# Substitutions in a minibinder against an atypical PilZ domain protein

The target was a cyclic di-GMP receptor with an atypical PilZ domain, from a Pseudomonadota bacterium. The sequence used may represent one domain of the protein.

Target sequence: MLIIEASLPVAVSLPGQASTGSVVPGNLQLLRALNLLALGSHEHTDRSAPERANDMARIEAKLDMLLSLVGSLVTNNYPLPPAYPVQFSVELITVQFDQRFGLGDDVVVELYLSAEIPRPLILAARVSRAASASDRSSIAFETAPMDVAVRDEFERYIFLHHRRELAARAPMPS

Starting minibinder, 69 residues: SLSFPERADRFADRNIERAMSLIRRVQRGEVDKVASTRELHRLIAADLAGFSPDELAVLRRLAGANFFQ

Here is the predicted structure of the unmutated complex.
């Protein structure tokens, strides 16, 4: 199971907190766009008409991302929550912050995968390990079942991000 | 010579990078939001001038009706 470790803006709230003022593209559209941008330069050399159709779908997803970013500049949707150390997989999110939640609480986790994109991944979750009062210890959130397409793209995001992290850490020649 | 899909792909990448940079600078208080929005629109319009009318029609269909007026 791959785990990403990062400092990311994150907010955790009770269900229904998004009933006011939040404009968020769906999780699937966000993840697809991020994954397509991460794959950008990968070319398949023995290509056919289906590959050209994939090019247009890729361009469409990128134009959708561009429109979302332009919309964010127009609509004042900038305020990001504070960044905290997080560790996450598809099933588990651990956040190191001093907010308090009870074990078993249902929550919504808003995870900002890129600080420049003021659109969170929005995940239903449950507190599976509560913080100790003596240490600003991490809180663990177990993600609720999600739509298969969203789960697949989130797994793909984690895989592509981990691969990019490994490539950036390529060992120095011994 | 680049194909239309290649030019459209580069157009999208370039303007996504521009938009993210402007958002970051607005977030840091380095530039004004209204001025940044105008600047981005001018840059997008300049890049679109490199596409033919038929190519622009395709871009509008891919992006939805309101991408350009």

The site followed a largely hydrophobic helical face of the target, including Met56, Ile59, Leu63, Leu66, Leu69 and Leu73. Target Arg58 and Lys62 offered positive charges, and loops at one end presented Tyr78 and Glu116. The starting binder laid helix 1 along this face, with additional contacts from helices 2 and 3 and a loop.

All structures and binding outcomes described here were computed, not measured. Each design was built from, and compared with, the current lead, initially the starting sequence. Substitutions always refer to the binder.

## Design 1: F4M + P5D + A12V + A63V

These substitutions gave a large predicted loss, and the binder could not be placed reliably. Binder Pro5 had rested on target Met56, which Phe4 only grazed. Binder Ala12 and Ala63 had packed against target Lys62 and Leu63, respectively, where branched valines may have been too bulky.

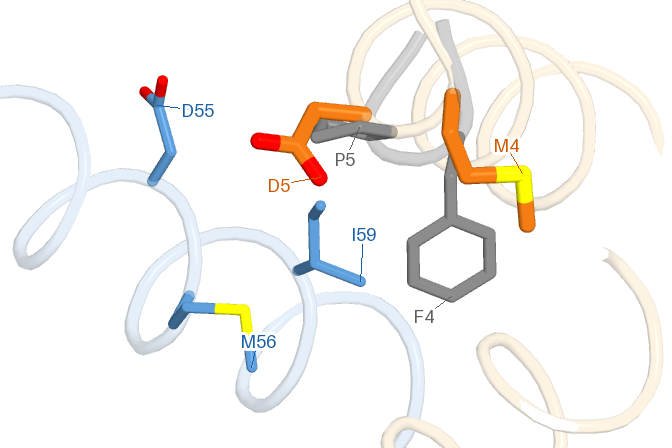
P5D and F4M near target Asp55, Met56 and Ile59, with old side chains gray, new ones orange and target residues blue. Throughout, dashed lines are the polar contacts of just the one model drawn; the text follows the consensus of the predictions, so the two can differ.

## Design 2: A19G + I23V + K33A

This design was a much poorer predicted binder, with an uncertain pose. In helix 1, Ala19 had covered target Leu69, and Ile23 had reached target Leu69, Leu73, Tyr78 and Glu116. In helix 2, Lys33 had hydrogen-bonded to target Asn76. Shortening all three plausibly reduced packing, and glycine also tends to destabilize helices.

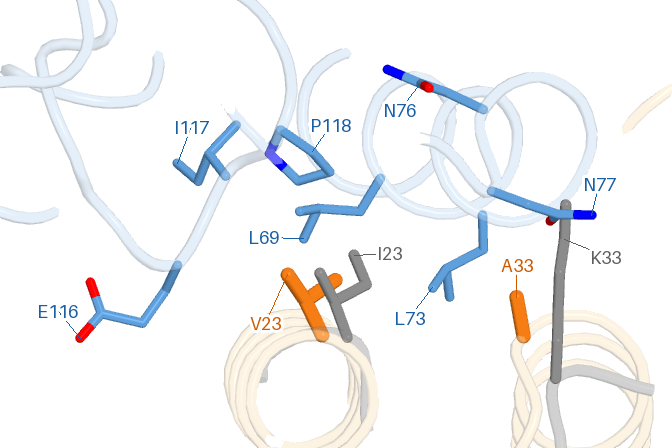
I23V and K33A near target Leu69, Leu73, Asn76 and Glu116.

## Design 3: P5Y + V26I + K33I + T37F

The modelled interface deteriorated sharply, leaving no dependable pose. Binder Val26 and Lys33 had both lain against target Tyr78, while Thr37 skimmed target Leu73 and Val74. Aromatic rings in place of the compact Pro5 and Thr37 may have crowded the interface.

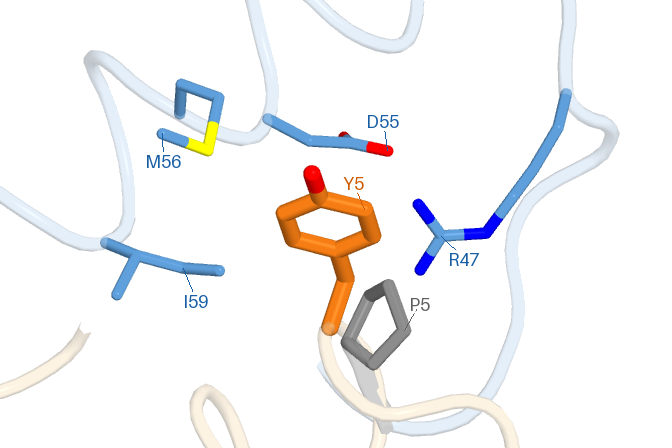
P5Y beside target Arg47, Asp55, Met56 and Ile59.

## Design 4: V26M + K33M + A63I + F67M

The design came out behind in the prediction, and its placement was uncertain. Methionines replaced two binder residues adjoining target Tyr78, as well as loop residue Phe67, which had covered target Leu63, Leu66 and Leu67. Binder Ala63 was enlarged beside the same leucine patch. No single cause could be identified.

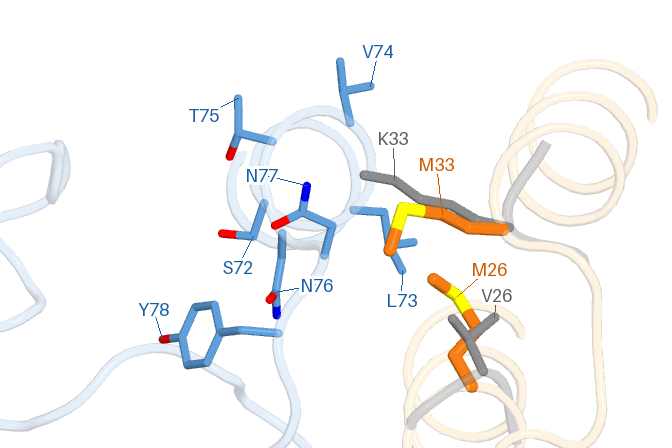
K33M and V26M near target Leu73, Asn76 and Tyr78.

## Design 5: A8E + F11Y + M20R + V26A

This combination was expected to hurt considerably and yielded no trustworthy pose. Binder Ala8 had packed against target Ile59, and Met20 against target Leu69, Glu116 and Ile117, so charges at these largely nonpolar contacts may have been costly. F11Y added a hydroxyl near target Leu63 and Leu66, and V26A shortened a side chain facing target Tyr78.

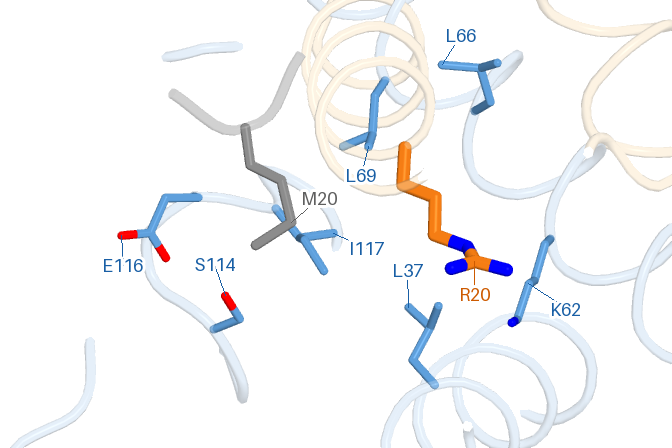
M20R near target Leu69, Glu116 and Ile117, with the variant overlaid on the earlier design's pose.

## Design 6: D9Y + A19L + I44M + A63L

A large predicted loss followed, again without a convincing pose. D9Y removed the carboxylate that had paired with target Arg58 and Lys62. Leucines replaced the small binder alanines facing target Leu69 and Leu63, and I44M altered a marginal contact with target Val70. Lost charge pairing and crowding were both possible causes.

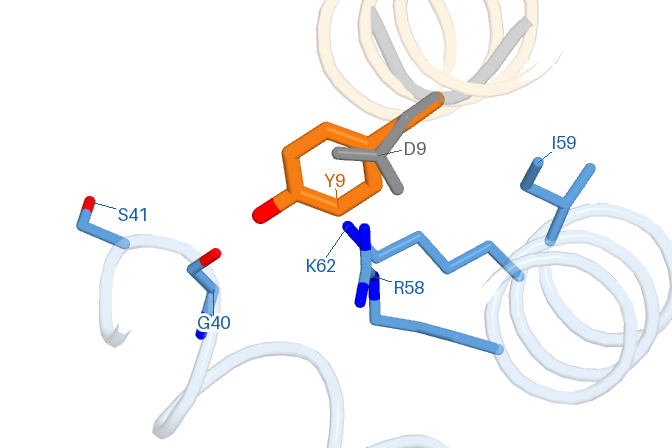
D9Y near target Arg58, Ile59 and Lys62, with the variant overlaid on the earlier design's pose.

## Design 7: N15W + I16Y + M20L + R24A

This design fell far behind in the prediction and could not be positioned with confidence. Binder Ile16 had nestled among target Leu37, Lys62, Met65, Leu66 and Leu69, with Asn15 also on Leu66, and two large rings may not have fitted there. M20L reshaped the contact with target Ile117, while R24A ruled out the salt bridge to target Glu116.

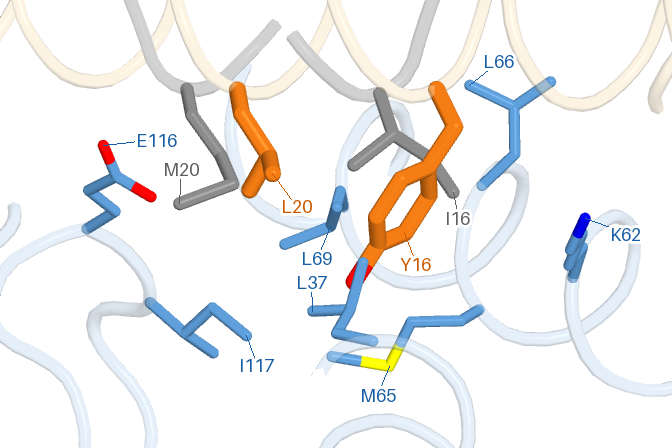
I16Y and M20L among target Leu37, Met65, Leu66, Leu69 and Ile117.

## Design 8: D9E + V26L + Q27R + K33P

The modelled interface improved, and this design became the current lead. Binder Glu9, one methylene longer than aspartate, kept the salt bridges to target Arg58 and Lys62, added one to Arg47, and packed against Arg58, Ile59 and Lys62. Binder Arg27 retained glutamine's hydrogen bond to the backbone of target Ala115, added another to that of Tyr78, and lay against Tyr78 and Leu80.

Binder Leu26 stayed on target Tyr78, whereas Pro33 gave up the bond to target Asn76. Binder Leu22 and Ile23 gained contacts with target Leu73 and Pro118, respectively. Longer reach at positions 9 and 27 was a plausible explanation, although neither was tested alone.

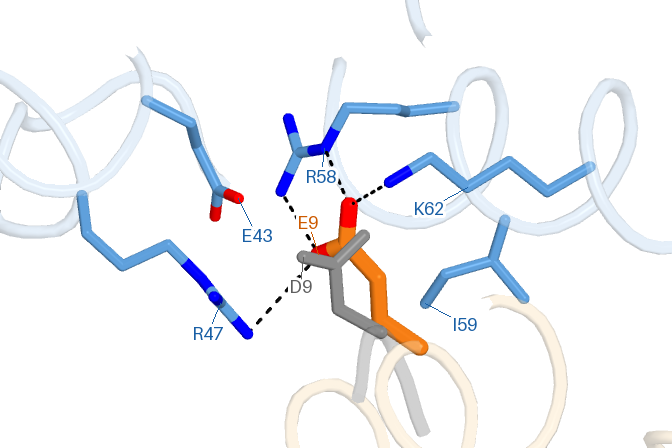
D9E beside target Arg47, Arg58, Ile59 and Lys62.

## Design 9: L26Q + R27E + A63L

The result was a far poorer predicted binder with a shifted pose. Binder Glu27, unable to donate arginine's hydrogen bonds, made no stable contact, and both Gln26 and Ile23 came away from target Tyr78. Binder residue 63 moved from target Leu63 to Leu67. Losing hold of the target loops probably contributed.

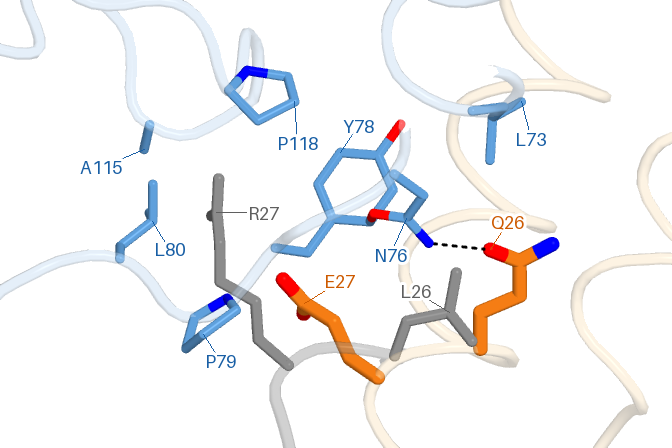
R27E and L26Q near target Leu73, Tyr78, Leu80 and Ala115.

## Design 10: P5I + R27F + V58I

These changes were expected to hurt substantially. Binder Ile5 packed more fully than proline against target Asp55, Met56 and Ile59, while Ile58, like valine, only brushed target Met56. Binder Phe27 kept none of arginine's contacts, suggesting that the extra packing could not offset losing the bonds to the target backbone.

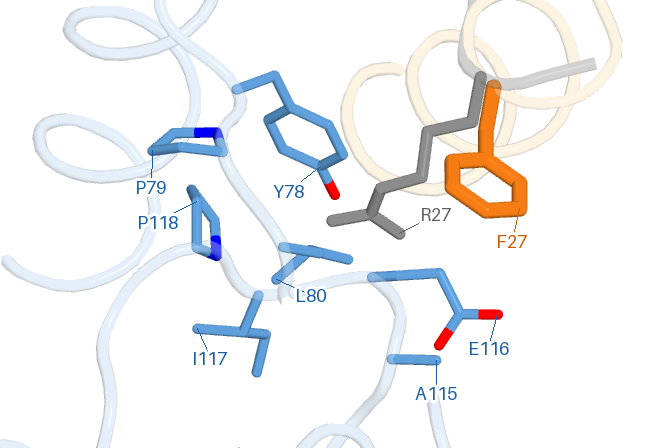
R27F near target Tyr78, Leu80 and Ala115.

## Design 11: I23F + L26F + V58W + A63E

The modelled interface deteriorated markedly. Binder Phe23 picked up target Leu69 and Ser72, but both it and Phe26 lost target Tyr78. In helix 3, Trp58 gained target Met56 and Glu60, while Glu63 lost the alanine's contact with target Leu63. The rings may have disturbed the seating of helix 1, since binder Ala8, Glu9 and Arg24 also lost packing.

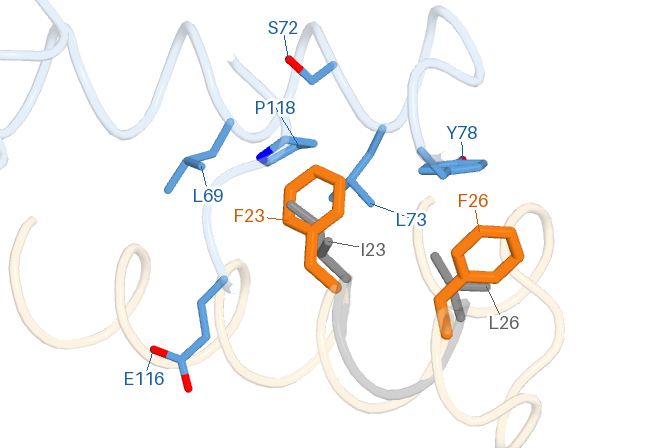
I23F and L26F near target Leu69, Ser72, Leu73 and Tyr78.

## Design 12: F4W + L26I + L62M

This set produced a predicted loss. Binder Trp4 engaged target Met56 more than phenylalanine had, and Ile26 remained on target Tyr78. In helix 3, Met62 kept target Met56 and Glu60 but exchanged Leu63 for Ile59. These modest differences did not explain the result.

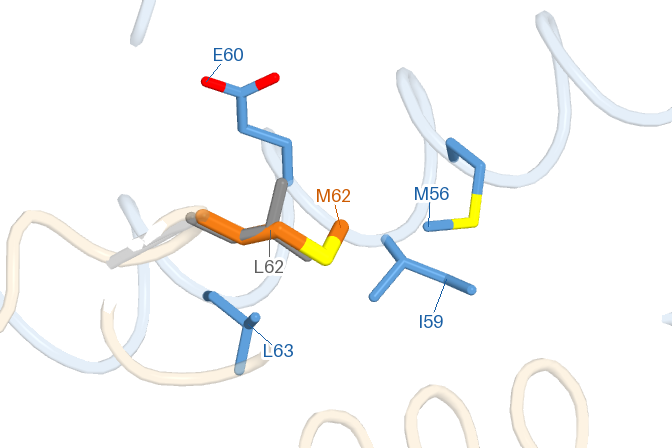
L62M beside target Met56, Ile59, Glu60 and Leu63.

## Design 13: L26I + L59E + L62F

The design trailed the current lead in the prediction. Binder Glu59 packed against target Leu63 but brought a negative charge close to target Glu60, a likely repulsion. Binder Phe62 retained target Leu63 while losing Met56 and Glu60. Binder Ile26 held on to target Tyr78, although Ile23 no longer did.

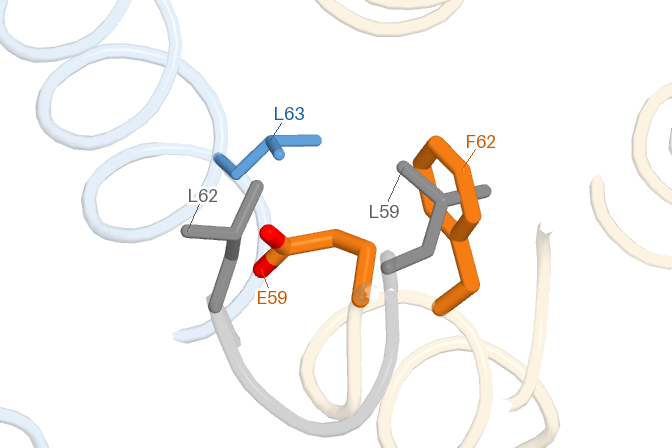
L62F and L59E near target Leu63, with the old binder overlaid on the new pose.

## Design 14: I23L + R24K + L26F

Despite their conservative appearance, these substitutions gave a large predicted loss. Binder Leu23 traded target Tyr78 for Leu69, and Lys24 touched target Glu116 without forming arginine's salt bridge. Binder Phe26 kept target Tyr78 and added Leu73. The fit here seemed to depend on precise side-chain shape as well as chemical class.

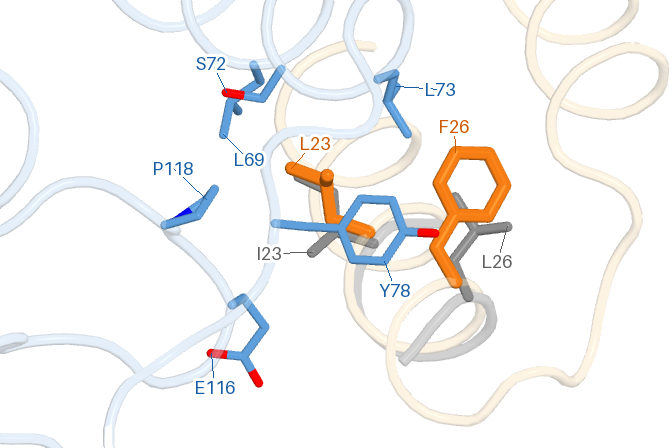
I23L and L26F near target Leu69, Leu73, Tyr78 and Pro118.

## Design 15: F11V + E39A + H41L

This design came out ahead in the prediction and became the current lead. Binder Val11 lost phenylalanine's packing on target Leu63 and Leu66, and Ala12 lost target Lys62. In helix 2, position 39 made no lasting contact before or after, and Leu41, like histidine, only skimmed target Val70 and Val74.

Binder Thr37 now packed against target Leu73 and Val74. The contacts did not clearly account for the gain, which might have reflected better seating of helix 2 or alanine's preference for helices.

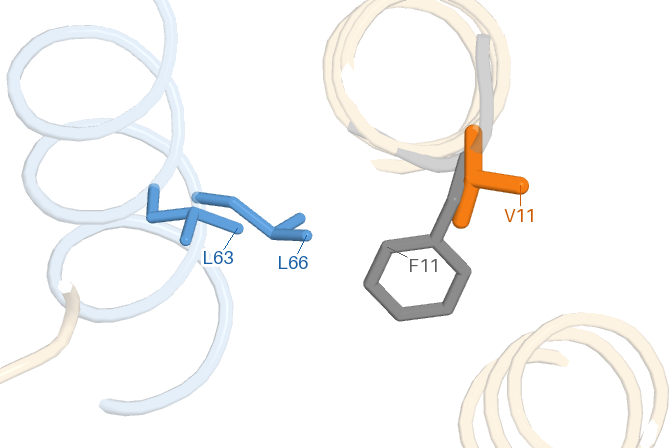
F11V beside target Leu63 and Leu66.

## Design 16: I23W + R24N + R27K

The outcome was a much poorer predicted binder with no reliable placement. Tryptophan may have overfilled the space that binder Ile23 occupied among target Leu73, Tyr78 and Pro118. Asparagine could not replace the salt bridge to target Glu116, and lysine offered fewer donor groups than arginine for the backbone of target Tyr78 and Ala115.

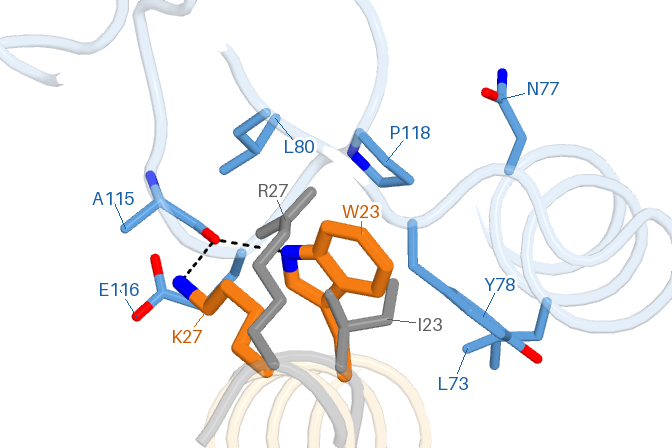
I23W and R27K near target Leu73, Tyr78, Ala115 and Pro118.

## Design 17: E6L + L40I + L62V

The modelled interface deteriorated greatly, and the pose moved. Binder Glu6 had rested on target His44, Leu40 had grazed target Leu73, and Leu62 had lightly touched the target around Met56 and Leu63. None of the replacements made a stable contact. Binder Pro5, Ile16 and Met20 also lost packing, perhaps because the new β-branched residues disturbed the helical bundle.

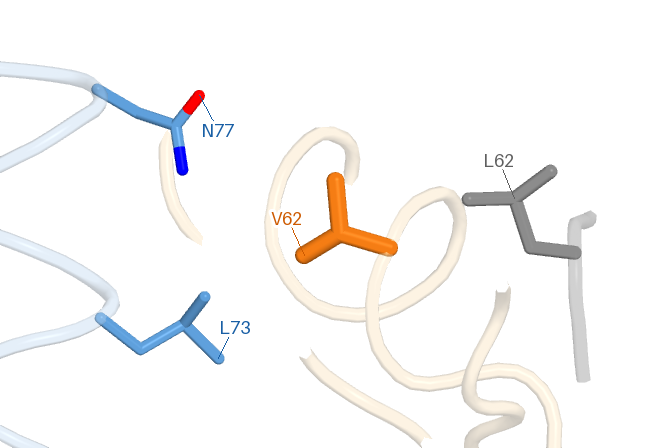
L62V, with target Leu73 and Asn77 drawn and the old binder overlaid on the new pose.

## Design 18: M20N + T37L + L62V

A large predicted loss resulted, and the pose was unresolved. Short, polar asparagine was probably a poor substitute for binder Met20 against target Glu116 and Ile117. T37L enlarged a residue already packed on target Leu73 and Val74, while L62V shortened a peripheral one. Their individual effects could not be separated.

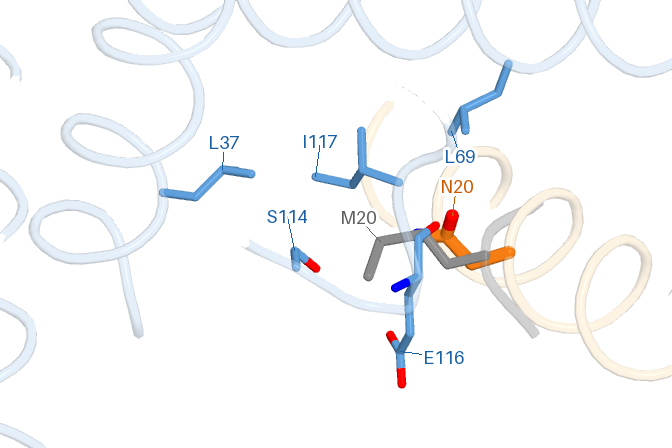
M20N near target Leu37, Leu69, Glu116 and Ile117.

## The final design and the target's preferences

Design 15 was the best overall, carrying D9E + F11V + V26L + Q27R + K33P + E39A + H41L. It was a far better predicted binder than the starting sequence, with a confidently modelled interface.

Final sequence: SLSFPERAERVADRNIERAMSLIRRLRRGEVDPVASTRALLRLIAADLAGFSPDELAVLRRLAGANFFQ

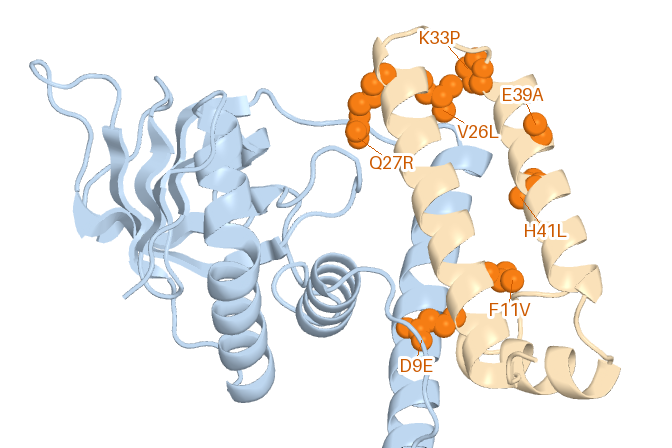
The final complex, with the target pale blue, the binder pale orange and side chains that differ from the start as orange spheres.

Because substitutions were always combined, preferences at single positions remained inferences. The predictions favored a nonpolar stripe along helix 1, with small Ala8 and Ala19 against target Ile59 and Leu69, and Ile16 against target Leu37, Lys62, Met65 and Leu66. The stripe continued with binder Met20 on target Ile117, Leu22 and Ile23 on target Leu73, and Ile23 and Leu26 on target Tyr78. Binder Thr37 and Phe67 added support at target Val74 and Leu67, respectively.

The favored polar contacts flanked this stripe. Acidic binder residues paired Glu9 with target Arg58 and Lys62, and Asp13 with Lys62. At the other end, binder Arg24 paired with target Glu116, and Arg27 bonded to the backbone of target Tyr78 and Ala115. The binder's original Phe11 and Lys33 contacts appeared dispensable.

The predictions disfavored designs that replaced either of these arginines, changed binder Met20, Ile23 or Leu62, or enlarged binder Ala63. They also argued against aromatic rings at binder positions 16, 23 and 26, and against an acidic side chain near target Glu60.